Designing a Minibinder for an Aminomethyltransferase Folate-Binding Domain-Containing Protein

The target is an aminomethyltransferase folate-binding domain-containing protein from Actinomycetota.

Target sequence: MNHKDVVRVTGADTWSFLQSLLSQDVLGMEQGERRSALMLTPQGKVEVLLGVVREGDDALLDTDAGWGEALKDVLSRYKIRTAVEVNLESLGEPPDASSELERIREGTPRMGFDLDSAVIPQEAALEIESVSFTKGCFVGQELVCRIDSRGHVNRHLRLITNSSGITLVKGESLLQDGKVVGEVTSSAPGFALGYVRREVEIGSTLEVSGTVVKVLERPVAT

Starting binder sequence: HHHHFSKEELEELAEYLFEYVEEDLEEEYEEAYEEDYYYEFDDDDDDFDYLIYLQFQTLLYVLAQQNPYFTDEDIYYMLEIMMNLFKKR

Backbone model:
Amino acid sequence: MNHKDVVRVTGADTWSFLQSLLSQDVLGMEQGERRSALMLTPQGKVEVLLGVVREGDDALLDTDAGWGEALKDVLSRYKIRTAVEVNLESLGEPPDASSELERIREGTPRMGFDLDSAVIPQEAALEIESVSFTKGCFVGQELVCRIDSRGHVNRHLRLITNSSGITLVKGESLLQDGKVVGEVTSSAPGFALGYVRREVEIGSTLEVSGTVVKVLERPVAT
Amino acid sequence: HHHHFSKEELEELAEYLFEYVEEDLEEEYEEAYEEDYYYEFDDDDDDFDYLIYLQFQTLLYVLAQQNPYFTDEDIYYMLEIMMNLFKKR
């Protein structure tokens, strides 16, 4: 079952267009190679997380189901006298409960849940696989590059578990000794994702609406 | 493409780009006022207005990479327009 929307970019300027916009180096991609990339806001926040695949001279861009139109729209805003066409080619199936449990347990972030335009790439560790720090300019580069070279983020997307098998509620506060230190963004039975202040140590016990939870590192994913 | 941009086209494009980012700029300004809630830099010297300036400059240079008739003077003109719109807020 495919849970991705696909946008196709075609035309003579396809690769120079994508190279100037995306956080990833996409020049010189081989046929069928997939690279992970971000469209960032000009301020460096996550607008869309996507994969890029080269197919002939075309680019296939995949993103979480329900986000293909947003991807098409953001690319189209930057099409200024550019010889490209941007088309939403296919829609994926929305994830079901079992696929949601699997992705949450693996620590994989999802657009519209764990990722939106308030998120800095480093908060979800997206810079590791989705950002080239050696390519030329791209939209939104200033914040992500400054954090990489001379800063840090103050919250991180973490795996949140409970032994009771309880499904936490998205949006609920994560508490340490009664103090808000984070927020749940995705949930499934026994597992959740949430942003947690950097000062909270891995292995710490927190509470969510009276449920005792543990903060863990996300498995390396994506 | 071989056409140079007219002054009127540059003004329209600069206003279009500014309107596209305007809502996000207001949120970013409010977050910066909340003093390091989301991120910190090791050397705490950067002026917020200068960061906005650099973000506009990068946006405009990214667009210029796609069109060789988009001159440095065009970029400077558009940047001045966008900074004036930002400062009038």
């Amino acid at each position: 079952m495919n849970h991705k929307d696909v946008v196709r970019v075609t035309g003579a300027d396809t690769w120079s267009f994508l190279q100037s916009l995306l956080s990833q180096d996409v020049l010189g991609m081989e046929q069928g190679e997939r690279r992970s990339a971000l469209m960032l806001t000009p301020q460096g926040k996550v607008e869309v997380l996507l994969g890029v695949v080269r197919e002939g001279d075309d680019a296939l861009l995949d993103t979480d189901a329900g986000w293909g139109e947003a991807l098409k729209d953001v690319l189209s805003r930057y099409k200024i006298r550019t010889a490209v066409e941007v088309n939403l080619e296919s829609l994926g199936e929305p994830p079901d409960a079992s696929s949601e449990l699997e992705r949450i347990r693996e620590g994989t972030p999802r657009m519209g849940f764990d990722l939106d335009s308030a998120v800095i790439p480093q908060e979800a560790a997206l810079e590791i696989e989705s950002v080239s720090f050696t390519k030329g300019c791209f939209v939104g580069q200033e914040l992500v590059c400054r954090i990489d070279s001379r800063g840090h983020v103050n919250r991180h997307l973490r795996l949140i578990t409970n032994s009771s098998g309880i499904t936490l509620v998205k949006g609920e506060s994560l508490l340490q000794d009664g103090k808000v230190v984070g927020e749940v963004t995705s949930s499934a039975p026994g597992f959740a994702l949430g942003y947690v202040r950097r000062e909270v140590e891995i292995g710490s016990t927190l509470e969510v609406s009276g449920t005792v939870v543990k903060v863990l590192e996300r498995p390396v994913a994506t | 493409h071989h056409h140079h941009f007219s002054k009127e086209e540059l003004e329209e494009l600069a206003e279009y780009l500014f309107e596209y980012v305007e809502e996000d700029l207001e949120e970013e300004y409010e977050e910066a006022y909340e003093e390091d809630y989301y991120y910190e830099f090791d050397d705490d010297d950067d002026d917020f207005d200068y960061l906005i300036y650099l973000q506009f400059q990068t946006l405009l240079y990214v667009l210029a990479q796609q069109n060789p008739y988009f001159t440095d003077e065009d970029i400077y003109y558009m940047l001045e327009i966008m900074m004036n719109l930002f400062k009038k807020r």

All structures and binding effects described here are predicted by computation, not measured.

Round 1. The binder's glutamate 28 changes to phenylalanine, and phenylalanine 41 to leucine. Glu28, in the first helix, lies against target Gln43, while Phe41, in the strand, rests on target Leu143, Arg146 and Ile147. Carrying both changes, the binder is predicted to bind better than the starting design, and it becomes the current lead. Phe28 still meets Gln43, and Leu41 keeps Arg146 and Ile147. Binder Leu51 and Leu59 also reach target Arg146 and Val139, respectively. Closer nonpolar packing may be responsible, though neither change can be credited alone.

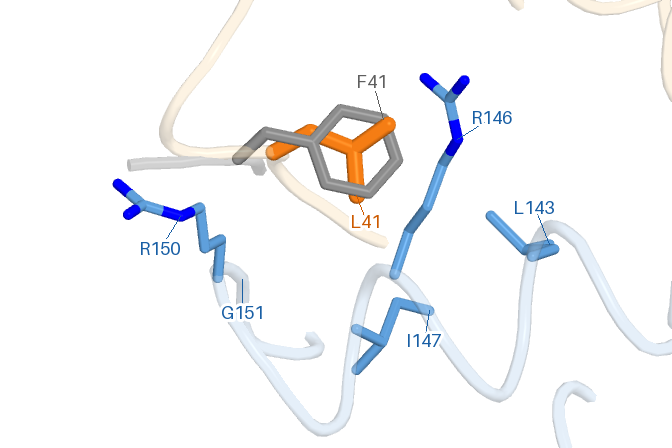
Phenylalanine 41 to leucine near target Leu143, Arg146 and Ile147, with the old side chain gray, the new one orange and target residues blue. Throughout, dashed lines are the polar contacts of just the one model drawn; some don't hold up in repeat predictions, and the text doesn't count them.

Round 2. Histidine 3, in the binder's opening loop, changes to glutamate. Its backbone hydrogen-bonds to target Arg81. The variant's affinity is estimated to be close to that of the current lead, which stays. Glu3 makes the same bond, so the side chain probably matters little.

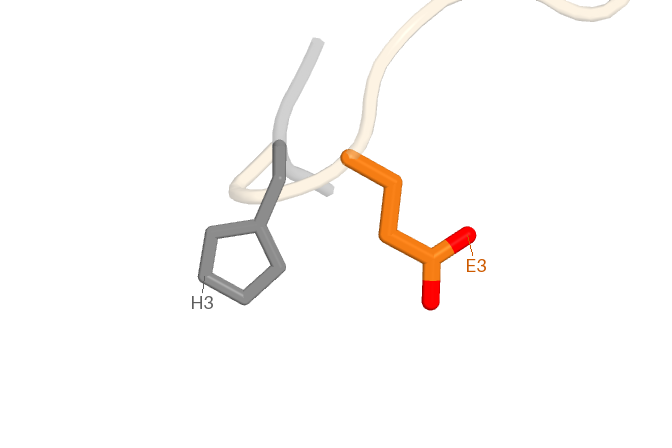
Histidine 3 to glutamate, with no target residue near enough to draw.

Round 3. Leucine 25 changes to phenylalanine, and tyrosine 37 to tryptophan. Leu25, in the first helix, contacts target Gln43, and the loop backbone at Tyr37 bonds to target Arg197. Adding these changes should make binding no different, and neither is kept. Phe25 extends to target Pro42, while Trp37 only grazes target Asn154 and Arg197. The added packing and lost bond may cancel, or both may be minor.

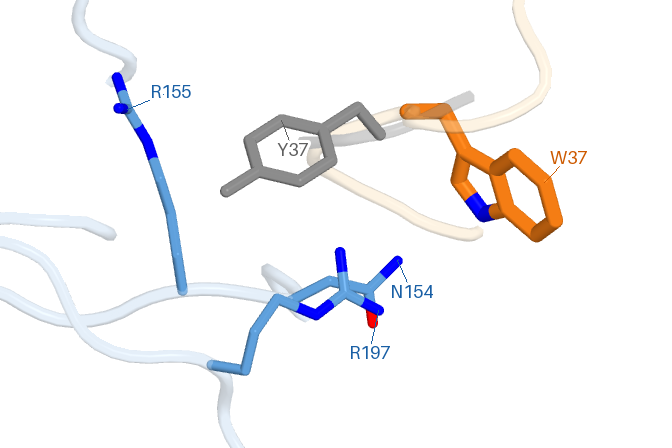
Tyrosine 37 to tryptophan, with target Asn154, Arg155 and Arg197.

Round 4. Aspartate 24 changes to glutamine, phenylalanine 28 to threonine, and leucine 63 to tyrosine. Asp24 brushes target Thr41 and Gln43, Phe28 covers Gln43, and Leu63, in the second helix, sits against target Tyr78 and Ile80. In this variant, the binder's predicted hold is weaker, so the lead stands. Gln24 makes fuller contact, Thr28 still touches Gln43, and Tyr63 adds a bond to the backbone of target Arg77. However, binder Gln55 and Val62 lose target Glu142 and Cys137, respectively. The bulky tyrosine may displace the second helix, or losing the ring at 28 may be costly.

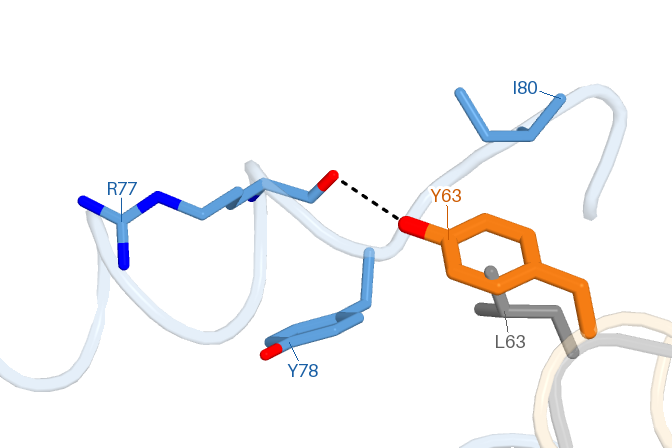
Leucine 63 to tyrosine, with target Arg77, Tyr78 and Ile80.

Round 5. Aspartate 24 changes to glycine, tyrosine 38 to histidine, and threonine 58 to asparagine. Asp24 has only marginal contacts. Tyr38, just before the strand, leans on target Arg155 and pairs backbones with target Asn154. Thr58, in the second helix, touches target Gln141 and bonds to target Glu142. When these changes are applied, contact with the target should strengthen, and the variant becomes the current lead. His38 keeps the pairing and bonds to target Glu123, while Asn58 bonds to the backbone of target Phe138 and Gly140. Binder Val21 and Gln55 gain bonds to target Gln43, and binder Gln65 to the backbone of target Cys137. This polar network plausibly outweighs some lost packing, but the changes' separate shares are unknown.

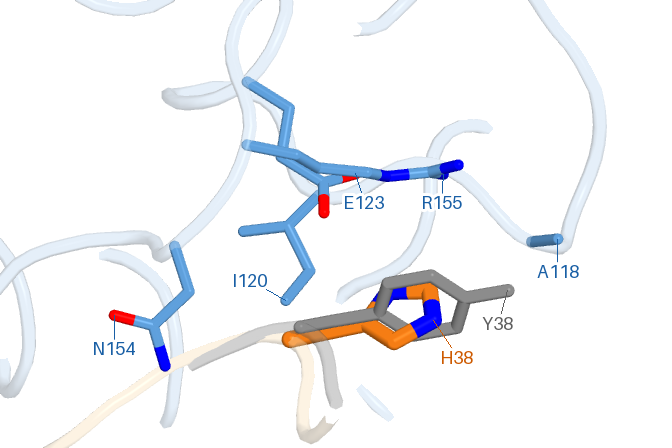
Tyrosine 38 to histidine, with target Ile120, Glu123, Asn154 and Arg155.

Round 6. Glutamate 9 changes to glutamine, and leucine 41 to lysine. Glu9, in the first helix, forms a salt bridge with target Arg81, and Leu41 lies on target Arg146 and Ile147. Carrying this pair, the binder is predicted to be greatly impaired relative to the current lead, and the pair is dropped. Gln9 retains a hydrogen bond to Arg81, but Lys41 finds no stable partner, and binder His38 loses its bonds to target Glu123 and Asn154. A positive charge beside Arg146 probably unsettles the strand, and losing the salt bridge may add to the cost.

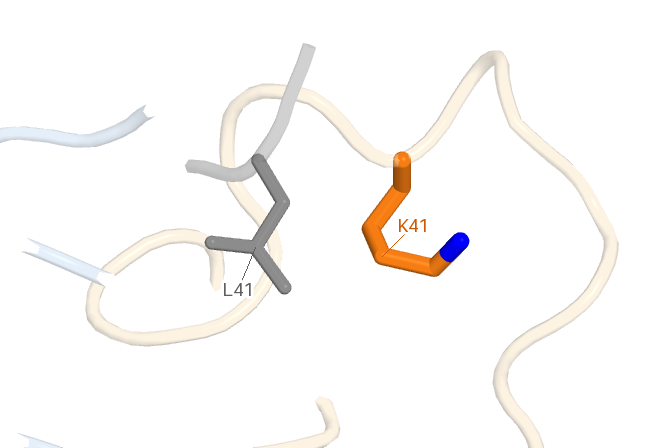
Leucine 41 to lysine, with the old binder overlaid on the new pose and no target residue near enough to draw.

Round 7. Phenylalanine 28 changes to tryptophan, and histidine 38 to alanine. Phe28 covers target Gln43, and His38 bonds to target Glu123 and Asn154. The variant's affinity is estimated to be close to that of the current lead, which is retained. Trp28 also covers Gln43, and Ala38 preserves the backbone pairing with Asn154. Unless the changes offset each other, either ring serves at 28 and the Glu123 bond is dispensable.

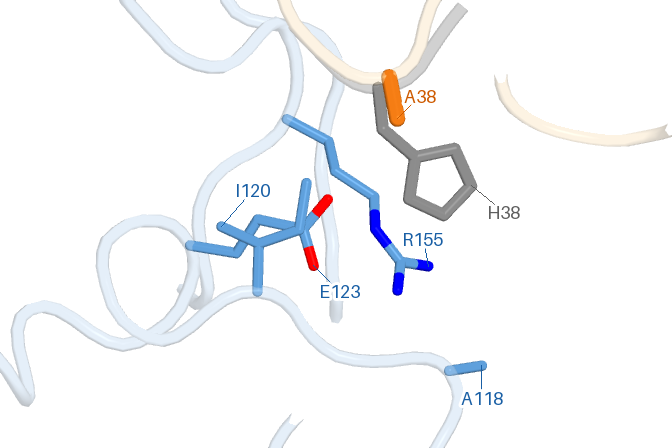
Histidine 38 to alanine, with target Ala118, Ile120, Glu123 and Arg155.

Round 8. Tyrosine 16 changes to asparagine, glutamate 31 to leucine, and tyrosine 69 to isoleucine. In the first helix, Tyr16 lies along target Arg77 and bonds to its backbone, and Glu31 forms a salt bridge with target Lys45. Tyr69, in a loop, skims target Arg81. Adding these changes should make binding weaker, and they are discarded. Ile69 remains peripheral, while Asn16 and Leu31 have no lasting contact. The likely costs are the tyrosine's reach and the glutamate's charge.

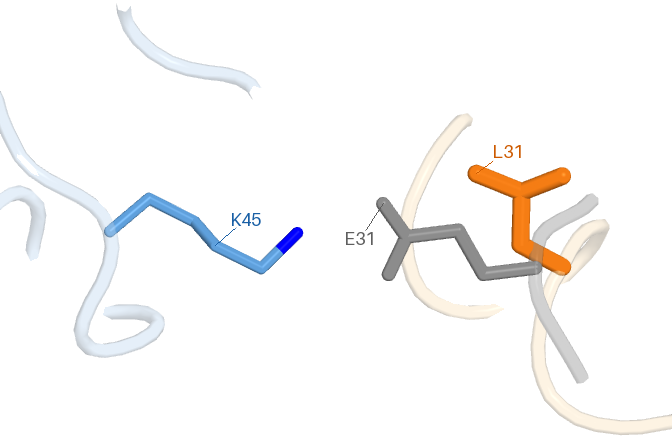
Glutamate 31 to leucine, with target Lys45.

Round 9. Aspartate 46 changes to glutamine, and leucine 54 to asparagine. Asp46, in the loop after the strand, forms salt bridges with target Arg146 and Arg150. Leu54, in the second helix, touches target Glu142. In this variant, the binder's modelled hold is unchanged, and the lead stays. Asn54 still meets Glu142, but Gln46 leaves the arginines. Salt bridges exposed to water often contribute little, which may apply here.

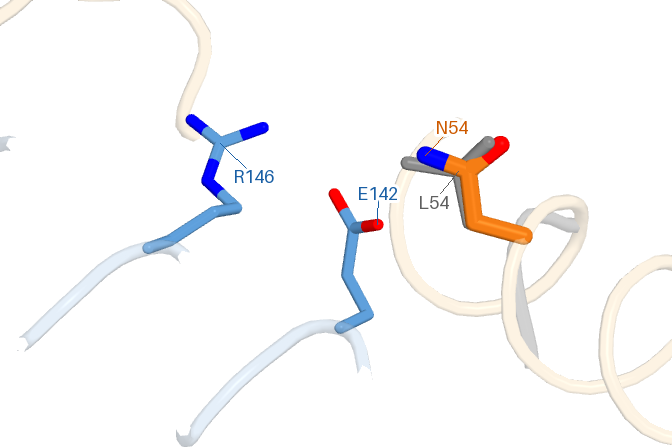
Leucine 54 to asparagine, with target Glu142 and Arg146.

Round 10. Glutamine 66, in the second helix, changes to isoleucine. It contacts target Phe17 and hydrogen-bonds to target Ser20 and Thr82. When this change is applied, the strength of contact should persist unchanged, and Gln66 is kept. Ile66 nestles against the same residues and target Leu21. Nonpolar packing apparently compensates for the lost bonds.

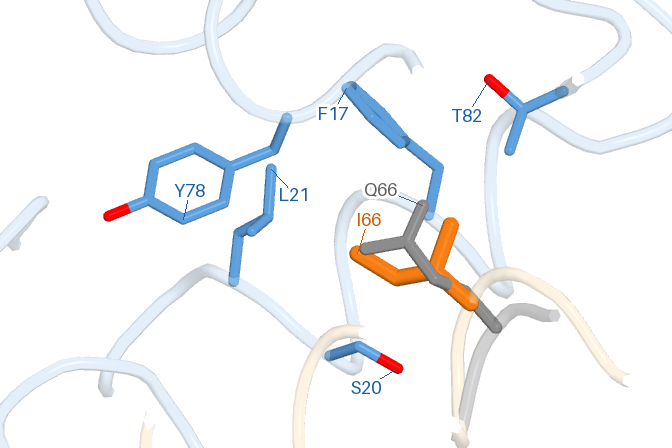
Glutamine 66 to isoleucine, with target Phe17, Ser20, Leu21 and Thr82.

Round 11. Asparagine 58 changes to methionine. Its amide bonds to the backbone of target Phe138 and Gly140. Carrying methionine, the binder is predicted to be severely impaired relative to the current lead, so Asn58 remains. Met58 merely rests on target Cys137. This loop seems to need a compact polar partner, as threonine and asparagine both are, whereas the longer methionine probably leaves its backbone groups unsatisfied.

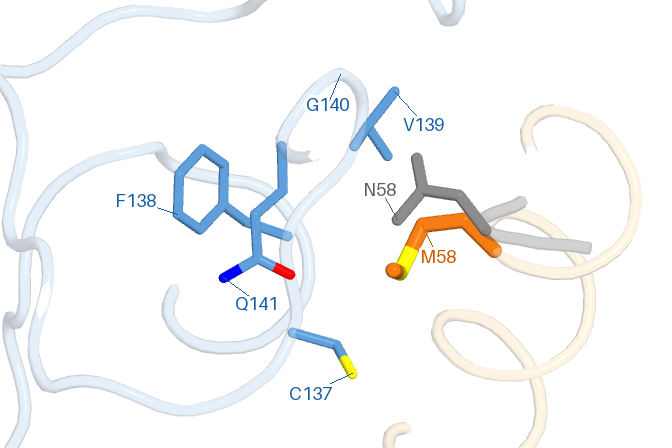
Asparagine 58 to methionine, with the target segment from Cys137 to Gln141.

Round 12. Phenylalanine 28, which covers target Gln43, changes to arginine. The variant's affinity is estimated to be lower than that of the current lead, and it is set aside. Arg28 still touches Gln43, but binder Gln55 loses its bond there, and binder Phe5 loses target Ile80. A flat, uncharged ring probably covers the glutamine better, consistent with the tolerance for tryptophan.

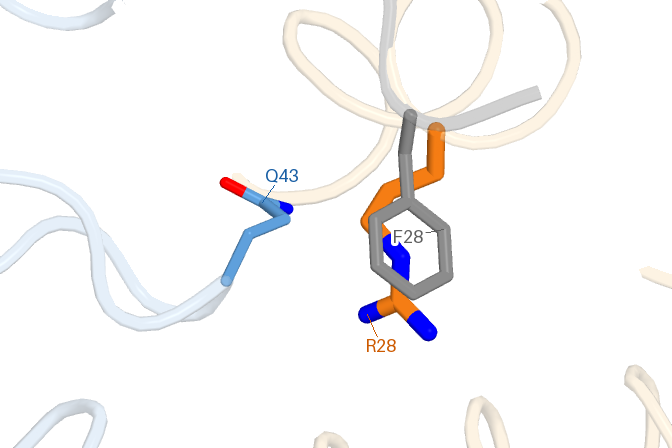
Phenylalanine 28 to arginine, with target Gln43.

Round 13. Tyrosine 20 changes to phenylalanine, leucine 25 to glycine, and glutamate 31 to aspartate, all in the first helix. Tyr20 sits among target Pro42, Arg77 and Tyr78 and bonds to target Glu47. Leu25 now just brushes target Gln43, and Glu31 pairs with target Lys45. Adding these changes should make binding weaker, and none is kept. Phe20 loses Pro42 and Glu47, Gly25 has no steady contact, and the shorter Asp31 scarcely reaches Lys45. Binder Asn58 and Gln65 also lose bonds to the target backbone. Any of these losses could matter, and a glycine beside Gly24 may loosen the helix.

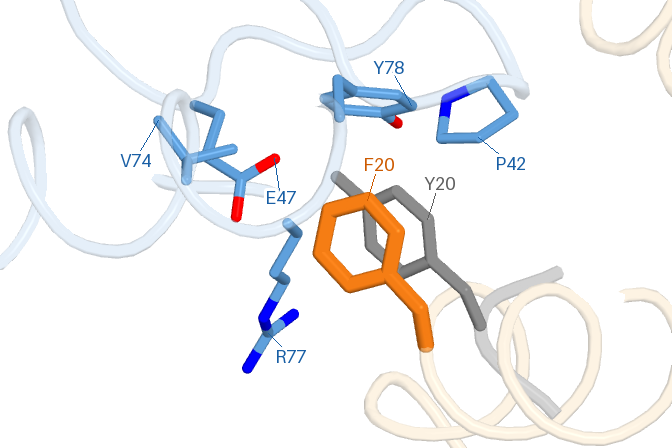
Tyrosine 20 to phenylalanine, with target Pro42, Glu47, Arg77 and Tyr78.

Round 14. Phenylalanine 5 changes to glutamate, and tyrosine 39 to asparagine. Phe5, in the opening loop, touches target Ile80 and Arg81. Tyr39, in the strand, fits against target Ile120, Leu143, Ile147 and Val153. In this variant, the binder's predicted hold is far weaker, so the lead stands. Glu5 takes over the salt bridge to Arg81 from binder Glu9. Asn39 has no stable contact, and neighboring His38 loses its bonds. Uncovering the hydrophobic patch is the likelier cause, since asparagine is too small and polar to replace the ring.

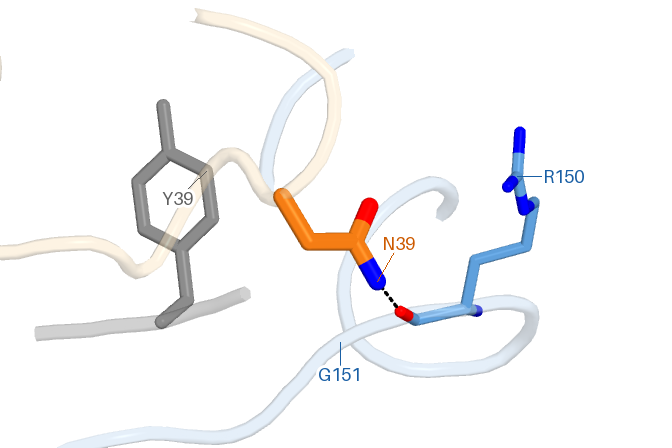
Tyrosine 39 to asparagine, with the old binder overlaid on the new pose and target Arg150 and Gly151 drawn.

Round 15. Valine 62, in the second helix, changes to threonine. It is tucked against target Ser20, Cys137, Phe138 and Val139. When this change is applied, contact with the target should weaken, and valine stays. Thr62 keeps all but Ser20. The two side chains have similar shapes, so the penalty probably comes from placing a hydroxyl in a largely nonpolar site without a bonding partner.

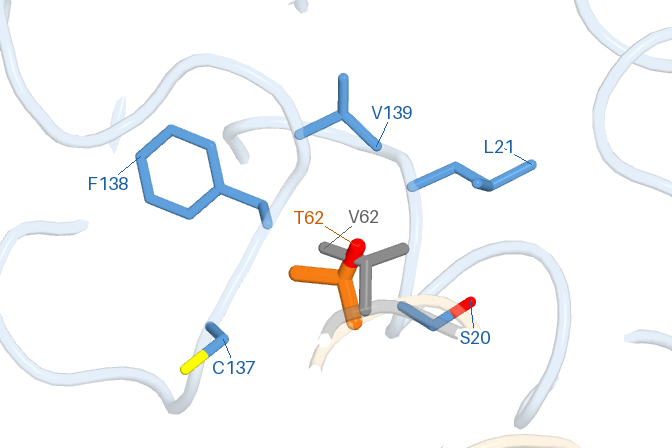
Valine 62 to threonine, with target Ser20, Leu21, Cys137, Phe138 and Val139.

Round 16. Glutamate 40, in the strand, changes to aspartate. It lies against target His152 and pairs with its backbone. Carrying aspartate, the binder is predicted to be unchanged in binding, and the current lead is retained. Asp40 keeps the pairing and bonds to target Asn154, suggesting that the backbone matters more here than side-chain length.

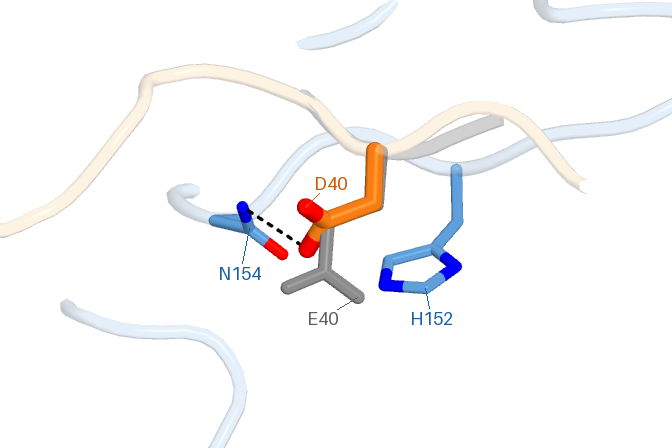
Glutamate 40 to aspartate, with target His152 and Asn154.

Round 17. Glycine 24 changes to aspartate, and leucine 41 to phenylalanine, restoring the starting residues. Gly24 grazes target Gln43, and Leu41 rests on target Arg146 and Ile147. The variant's affinity is estimated to be lower than that of the current lead, and it is dropped. Asp24 makes only faint contact, and Phe41 trades Ile147 for target Leu143. Binder Tyr20 and Val21 lose their bonds to target Glu47 and Gln43, respectively. The smaller residues may allow closer seating, though the effect cannot be assigned to either position.

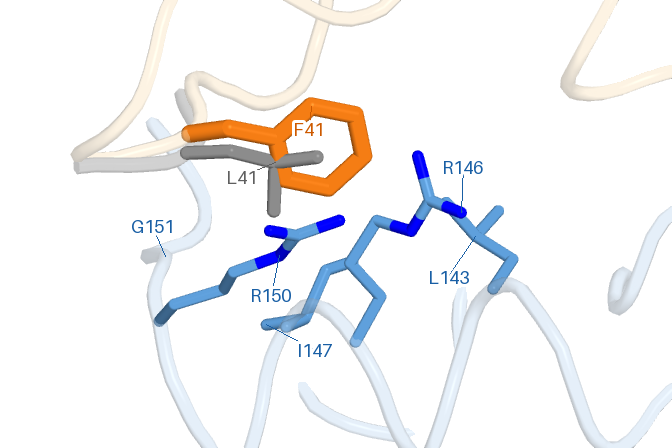
Leucine 41 to phenylalanine, with target Leu143, Arg146 and Ile147.

Round 18. Tyrosine 20 changes to isoleucine. The ring lies among target Pro42, Arg77 and Tyr78, and its hydroxyl bonds to target Glu47. Adding isoleucine should make binding tighter, and this variant becomes the current lead. Ile20 keeps the packing, including the Pro42 contact that phenylalanine lost, but gives up the bond. The contacts alone do not explain the gain, although a compact, branched side chain may fit more comfortably.

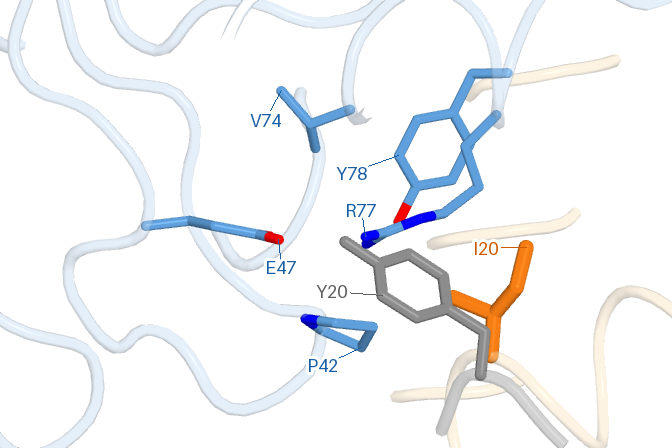
Tyrosine 20 to isoleucine, with target Pro42, Glu47, Val74, Arg77 and Tyr78.

The round 18 design is the best overall, carrying Ile20, Gly24, Phe28, His38, Leu41 and Asn58. It is predicted to bind far better than the starting design, and its interface is modelled with confidence.

Final binder sequence: HHHHFSKEELEELAEYLFEIVEEGLEEFYEEAYEEDYHYELDDDDDDFDYLIYLQFQNLLYVLAQQNPYFTDEDIYYMLEIMMNLFKKR

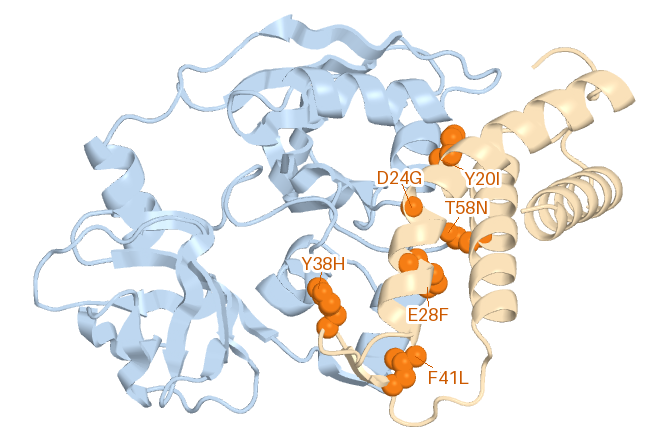
The final complex, with the target pale blue, the binder pale orange and side chains that differ from the start as orange spheres.

The predictions favor a binder that meets this target with both helices and the strand. Single changes give the clearest guidance: a compact polar residue at 58, best seen with asparagine bonding to the backbone of target Phe138 and Gly140; nonpolar valine at 62 against target Cys137 to Val139; isoleucine at 20 among target Pro42, Arg77 and Tyr78; and an aromatic ring at 28 over target Gln43.

Combined changes point, less certainly, to Tyr39 and Leu41 covering the hydrophobic patch around target Ile147, flanked by backbone pairing with target Arg150, His152 and Asn154. They also favor keeping binder Tyr16, Gly24 and Leu63, and the glutamates at 9 and 31 opposite target Arg81 and Lys45. Binder positions 3, 38, 40, 46, 54 and 66 appear tolerant of the replacements tried.

The predictions argue against methionine at 58, a hydroxyl at 62 and arginine at 28, and probably against a small polar residue at 39 or a positive charge at 41. Throughout, they favor side chains that match the local shape and polarity over those that simply add bulk or another hydrogen bond.